# Substitutions in a minibinder against a protein-serine/threonine kinase

The target is a protein-serine/threonine kinase from Euteleostomi.

Target sequence: MFLRQELPIRLANILKEISLLPDNLLRMPSVQLVQSWYIQSLQELLDFKDKGAKDAKAVYDFTDTVIQIRNCHNDVIPTMAQGVIEYKESFGVDRVTSQNVQYFLDRFYMSHISIRMLLNQHPLLFCGKGSTSHRKHIGASAAAH

Starting minibinder sequence: NEKEKAKAKAQEIFDKYDEAIKNAKTEEKKEALSAHKAKMQSHAEFDFEEFEDEEDLQLVIQDLQASFIVPVLLLN

Computed backbone of the complex, before any changes:
């Protein structure tokens, strides 16, 4: 199953990039909060991986975990932006630091969107999400990839 | 229809970029804001092609608004 293998790798890569931020930015409350969301999501996936692969229960538990991760991460972009605001208000920012932080934010945005697209490819999310109106997109989305 | 509403909201954000660029005090700041606007326009085009449902489109707009505030603050 592609998502089970790929998602932990993507989350770990984002955590690595966050850890490379300037120390005073990384210490901001909002940045710590974002980092904690990614750490928790990675831990949940690793704990699930140890439970083995049963048919219906394993699919349900993994799907529930994917839904929790997607919901937990709805605010990562505005919360990271708040962290940059906290940093500027506390320390000010010179031009070089401003450019480096902006470069990180651009990449962080793309990483977040990429993960959300990956999560939306999980077929049972389409079924759960479309409980009132199924399925017009499952075939089309798969075909677009 | 929800996608067109989201695109209209995104255009409002990009109009705010234009006003910030017009009001920037130095040529260097104008160039930096223009580069960020172009990058965020490219992100928005990609996102509107990839996301269709209302929840995802609302997140795209939320993220664009958050991303606009930061370069204005960092460059001023």

Every structure and every verdict on binding here comes from computational prediction, not from measurement.

## Round 1: D63E

D63E, in the binder's third helix, sharply decreases predicted affinity. Asp63 lies against the target's Ile77 and Tyr109, whereas the glutamate variant cannot be reliably placed on the target. The charge is unchanged, so the likely problem is an extra methylene in a spot with little room. The starting design remains the incumbent.

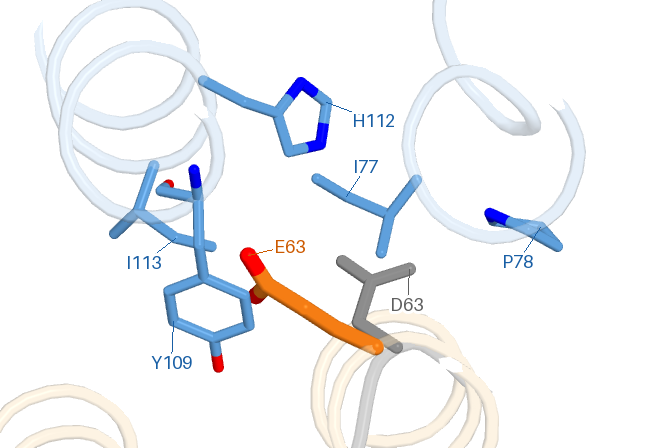
D63E laid onto the earlier pose, with the old side chain gray, the new one orange, and target residues including Ile77 and Tyr109 blue. Only one of the repeated predictions is pictured each time, with dashes for its possible hydrogen bonds; the text counts only contacts that most of the models share.

## Round 2: V70Y

V70Y scores far below the incumbent and is dropped. Val70, on helix 3, sits in a hydrophobic patch formed by target Ala81, Val84 and Leu105. With tyrosine, no convincing binding mode emerges, which suggests that a long ring with a polar tip fits this patch poorly.

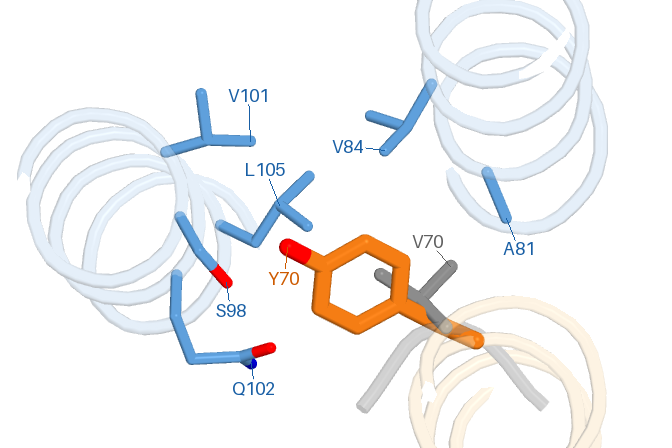
V70Y superimposed on the earlier pose, near target Ala81, Val84 and Leu105.

## Round 3: E50N

Predicted affinity increases with E50N, and the variant becomes the incumbent. Both side chains reach from helix 2 to target Met117, and binder Phe46 now also meets target Ile113. A neutral amide may be a better neighbour for methionine than a carboxylate, which is costly to shield from water.

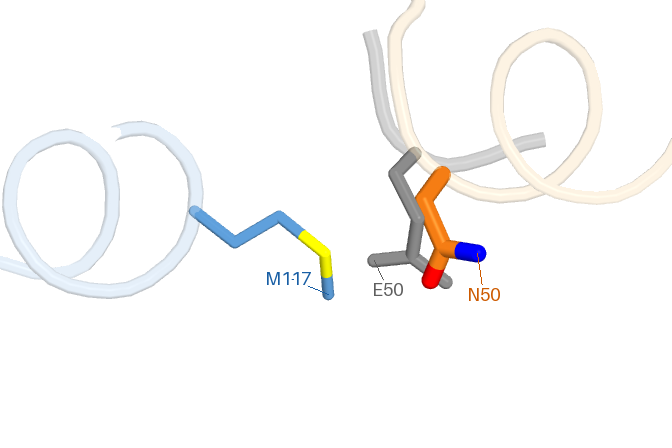
E50N beside target Met117.

## Round 4: H36Q

H36Q is predicted to be damaging, so histidine stays. On helix 2, His36 rests against target Gln102; glutamine instead hydrogen-bonds to target Asp106. Meanwhile, binder Phe46 loses target Ile113, and binder Leu74 loses target Val93. The new bond apparently fails to repay the packing given up.

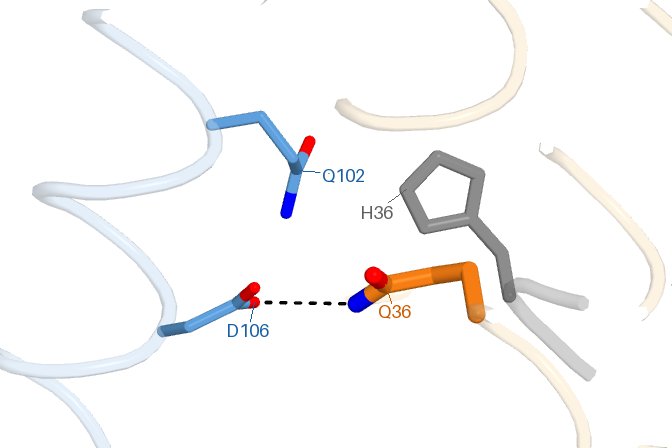
H36Q with target Gln102 and Asp106.

## Round 5: E52D

E52D leaves predicted affinity essentially unchanged and is not kept. The position lies in the loop between binder helices 2 and 3, where neither acid makes a lasting contact with the target, so shortening it presumably disturbs little.

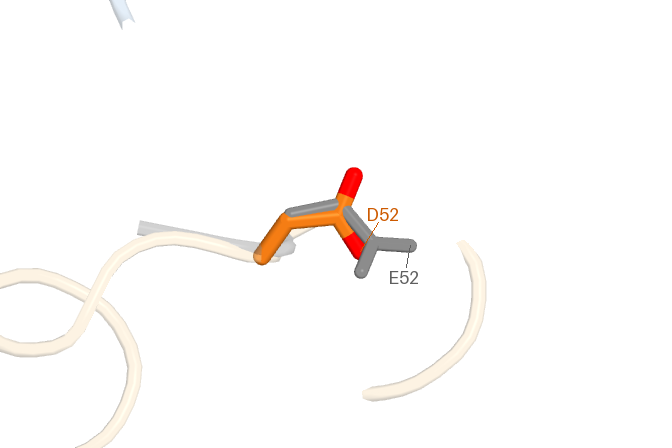
E52D, with no target residue near enough to draw.

## Round 6: S67M

S67M brings a large increase in predicted affinity and is carried forward. Ser67, on helix 3, only grazes target Ile77 and Tyr109. Methionine settles against both and reaches target Leu105 too, probably filling a hydrophobic space that the small, polar serine leaves open. Further along, target Lys88 loses its hydrogen bond to the backbone of binder Leu73 and touches binder Leu74.

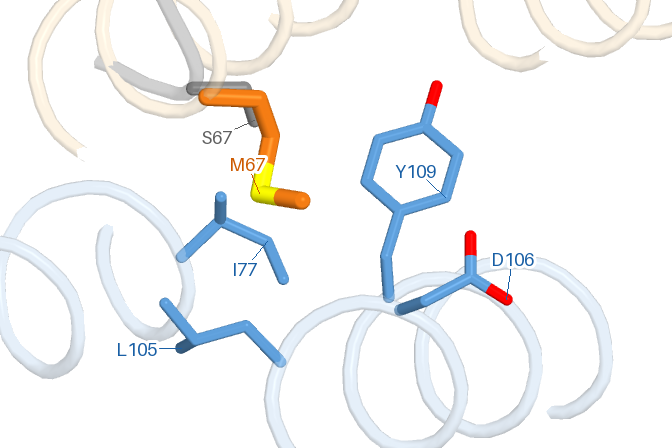
S67M among target Ile77, Leu105, Asp106 and Tyr109.

## Round 7: H43T

H43T is predicted to be tolerated, with no gain, and the incumbent stands. His43, on helix 2, hydrogen-bonds to target Asp106 and lies against Tyr109 and Met110. Threonine keeps only Tyr109, while binder Met67 picks up a contact with Asp106. The histidine's hydrogen bond therefore looks dispensable.

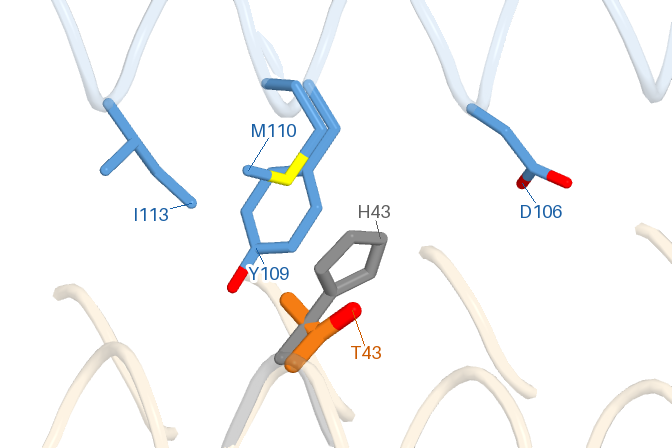
H43T facing target Asp106, Tyr109, Met110 and Ile113.

## Round 8: H43R

With H43R, predicted affinity decreases steeply, and the variant is discarded. Arginine retains target Tyr109 and Met110 but not the bond to Asp106. Binder Lys39, Phe46 and Leu74 lose packing against target Asp106, Ile113 and Lys88 respectively, although binder Leu59 gains target Arg116. Since threonine gives up the same hydrogen bond harmlessly, a long, positively charged side chain unsettling its neighbours is the more plausible cause.

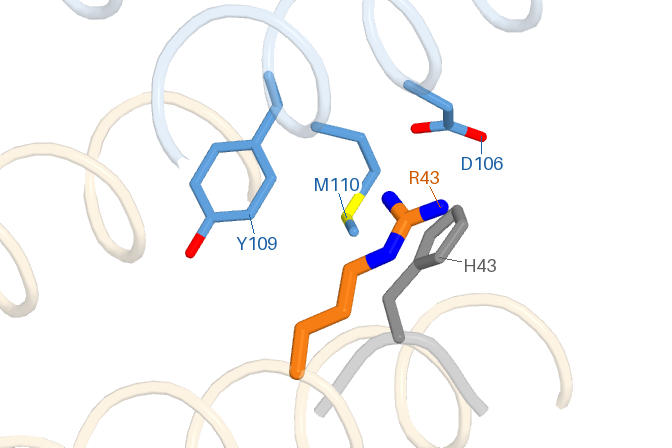
H43R with target Asp106, Tyr109 and Met110.

## Round 9: D47Q

D47Q scores above the incumbent and replaces it. Glutamine preserves the hydrogen bond from this helix 2 position to target Tyr109 and adds packing against Ile113. That isoleucine also gains binder His43 and loses binder Phe51, while binder Leu74 trades target Lys88 for Val101. A longer, uncharged side chain seems to suit a site that combines a hydrogen-bond partner with nonpolar surface.

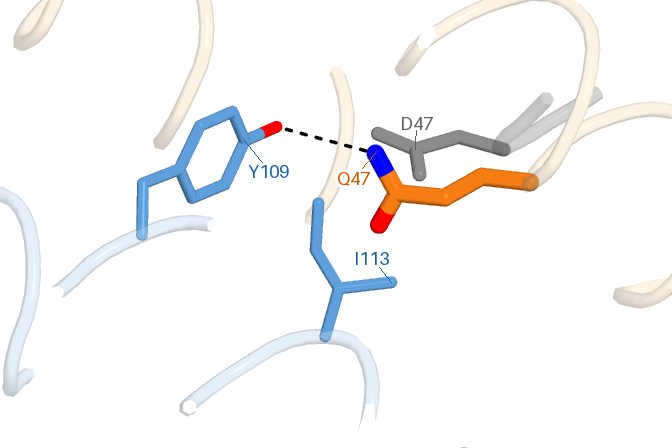
D47Q beside target Tyr109 and Ile113.

## Round 10: F51L

F51L scores about level with the incumbent and is not adopted. From the binder's loop, Phe51 covers target Arg116 and Met117; the smaller leucine reaches only Met117. Binder Asp56 also loses its salt bridge to target Arg116 and its hydrogen bond to Asn120. A new contact between binder Gln47 and target Met117 may compensate, but the contacts do not fully explain why these losses cost so little.

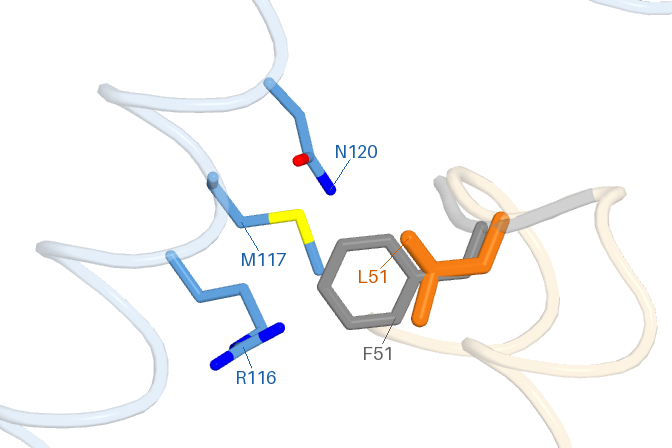
F51L near target Arg116, Met117 and Asn120.

## Round 11: L74P

Predicted affinity holds steady with L74P, and leucine is retained. Leu74, at the end of helix 3, touches target Val84 and Val101, while proline has no persistent partner. These peripheral contacts appear to contribute little, and a proline so near the terminus has little helix left to disrupt.

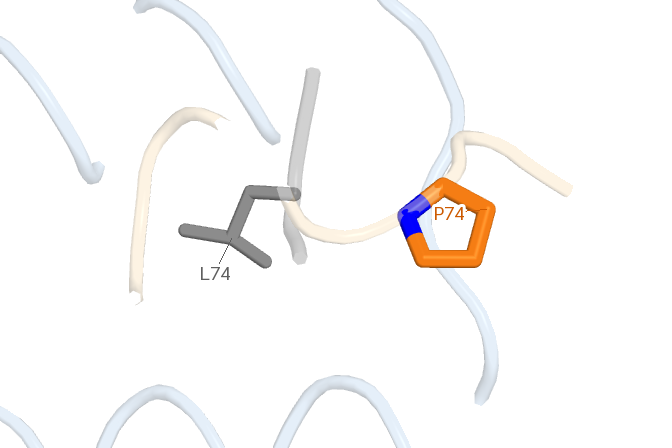
L74P, with the old binder laid onto the new pose and no target residue close enough to draw.

## Round 12: H43M

H43M makes no appreciable difference to predicted affinity, leaving the incumbent in place. Methionine meets the same target residues as histidine now does: Tyr109, Met110 and Ile113. A flexible, nonpolar chain seems to cover this surface about as well as the ring.

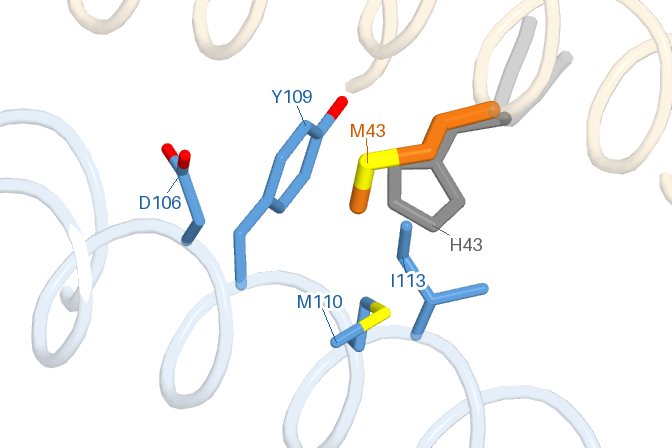
H43M against target Asp106, Tyr109, Met110 and Ile113.

## Round 13: Q47L

Q47L decreases predicted affinity and is set aside. Leucine still touches target Ile113 but cannot hydrogen-bond to Tyr109. Aspartate offers the bond alone and leucine the packing alone, so glutamine's advantage over each probably comes from supplying both.

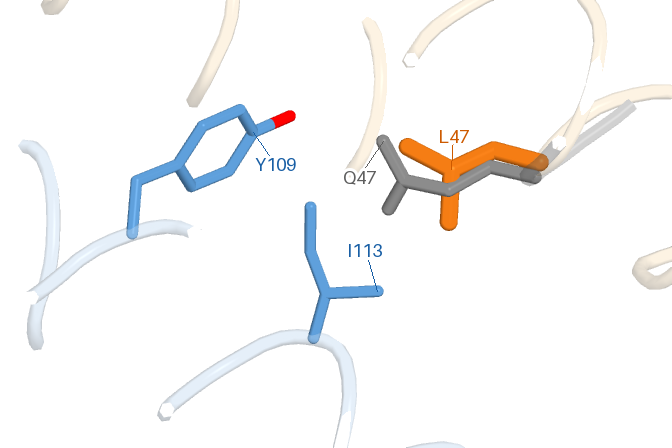
Q47L next to target Tyr109 and Ile113.

## Round 14: L64F

L64F is predicted to be severely damaging and is rejected. Leu64, on helix 3, just brushes target Tyr109, and phenylalanine engages it more fully. Binder Leu74 gains a backbone hydrogen bond to target Ser98, while binder Lys39 loses its packing against target Asp106. These changes hardly account for so large a drop; the ring may crowd the binder's own helices.

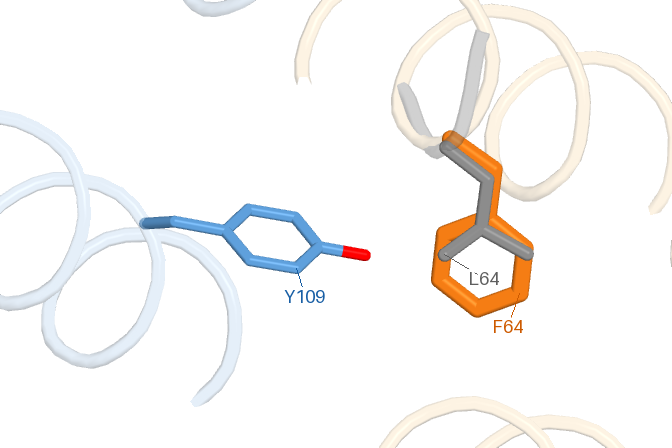
L64F beside target Tyr109.

## Round 15: H43V

H43V scores on a par with the incumbent, which stays. Valine holds target Tyr109 and Met110 but falls short of Ile113, and binder Met67 again picks up target Asp106. Reaching Ile113 from here seems optional, perhaps because binder Phe46 and Gln47 already cover it.

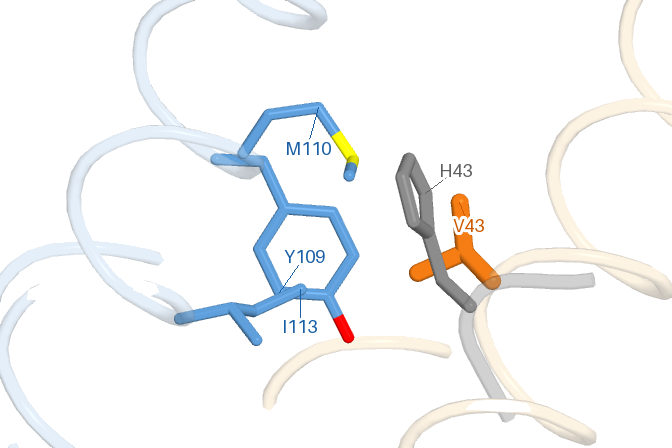
H43V with target Tyr109, Met110 and Ile113.

## Round 16: V70W

V70W scores below the incumbent, so valine remains. Val70 contacts target Ala81 and Leu105; tryptophan keeps Leu105 but leaves Ala81 for Val101 and Gln102. Binder His36 loses its hydrogen bonds to target Gln102 and Asp106, and binder Lys39 no longer lies against Asp106. As with tyrosine, a large aromatic seems ill suited to the site, here perhaps displacing helix 2 from its partners.

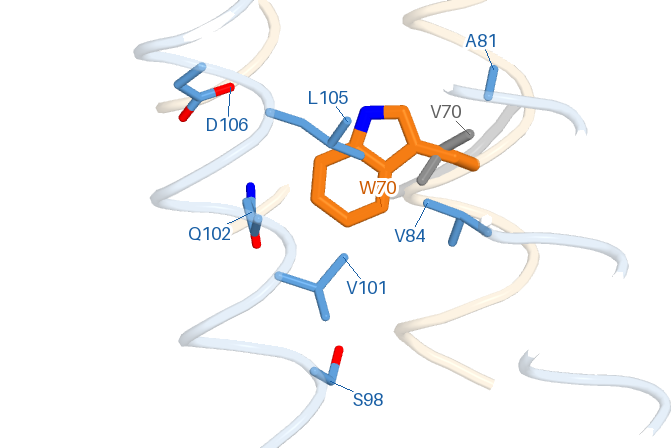
V70W amid target residues including Ala81, Val101, Gln102 and Leu105.

## Round 17: D56V

Predicted affinity decreases greatly with D56V, which is not kept. Early in helix 3, Asp56 forms salt bridges with target Arg70 and Arg116 and a hydrogen bond with Asn120. Valine can make none of these, and the variant has no dependable placement. F51L sheds the Arg116 and Asn120 links without penalty, so the damage may come from removing the negative charge beside both arginines altogether.

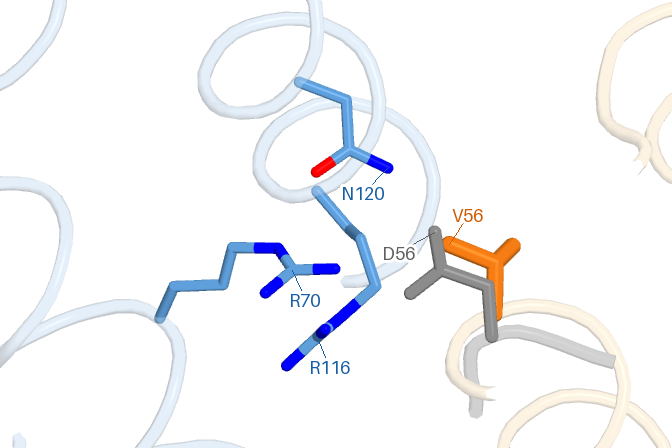
D56V overlaid on the earlier pose, with target Arg70, Arg116 and Asn120.

## Round 18: H43W

H43W is predicted to be tolerated but does not displace the incumbent. Tryptophan keeps target Tyr109, Met110 and Ile113 and extends to Asp106, to no evident benefit. That so large a ring fits suggests that arginine's trouble here is charge more than bulk.

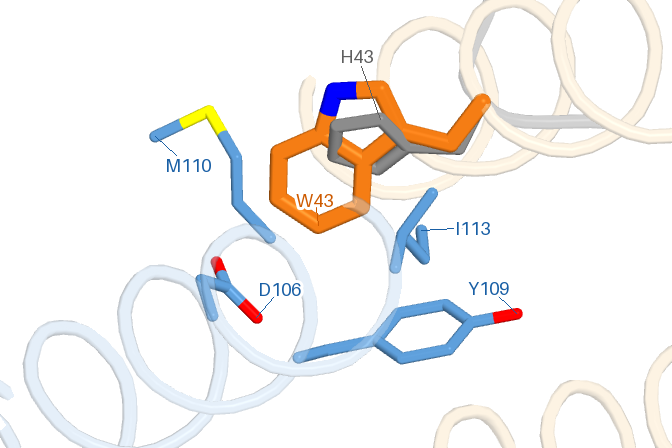
H43W alongside target Asp106, Tyr109, Met110 and Ile113.

## Round 19: H43P

With H43P, predicted affinity is about the same, and histidine stays. Of target Tyr109, Met110 and Ile113, proline retains only Met110. Binder Phe51 gains target Asn120 and binder Met67 gains target Asp106, while binder Asp63 loses Tyr109. These shifts may balance out, although proline usually strains a helix, so this tolerance deserves caution.

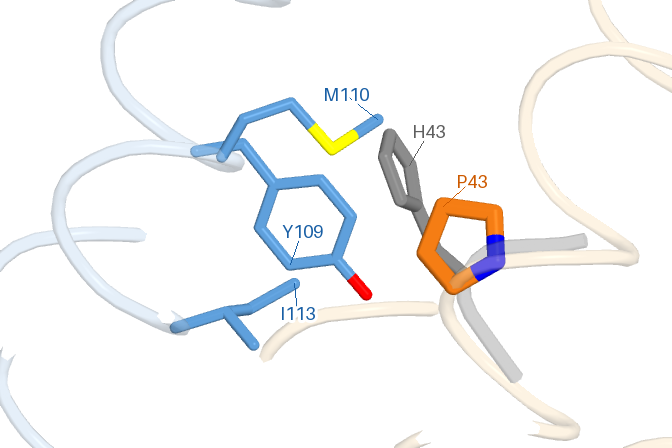
H43P near target Tyr109, Met110 and Ile113.

## What this target wants from a binder

The best design carries E50N, S67M and D47Q. It scores far above the starting design, and its interface is confidently predicted.

Final sequence: NEKEKAKAKAQEIFDKYDEAIKNAKTEEKKEALSAHKAKMQSHAEFQFENFEDEEDLQLVIQDLQAMFIVPVLLLN

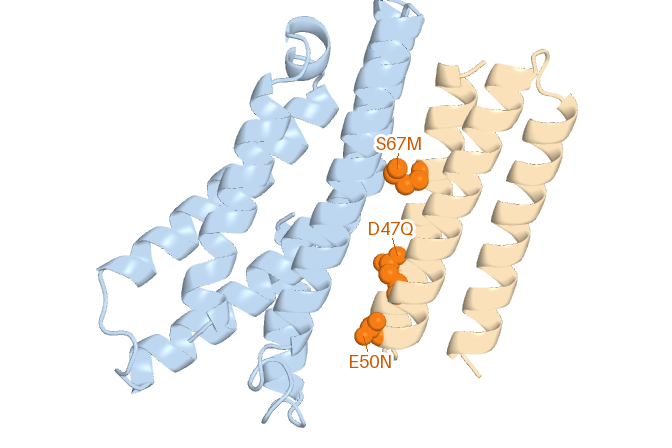
The whole final complex, with the target pale blue, the binder pale orange and the side chains changed by D47Q, E50N and S67M as orange spheres.

The predictions favor a binder that lays helices 2 and 3 over the target's hydrophobic surface around Ile77, Leu105, Tyr109, Ile113 and Met117. The largest gain comes from a flexible, nonpolar methionine at binder position 67. Near target Ile113 and Met117, neutral amides are preferred to acids: asparagine at binder position 50, and glutamine at 47, where it both packs and hydrogen-bonds. Elsewhere the modelled interface depends on the binder's Asp56 facing the target's arginines, its short Asp63, and its compact Val70.

In the binder, the predictions argue against the aromatics tried at 64 and 70, a longer acid at 63, nonpolar replacements at 47 and 56, glutamine at 36, and arginine at 43. Position 43 otherwise accepts many shapes, and the substitutions tried at 51, 52 and 74 are neutral, so these sites appear to offer latitude but show no predicted gain.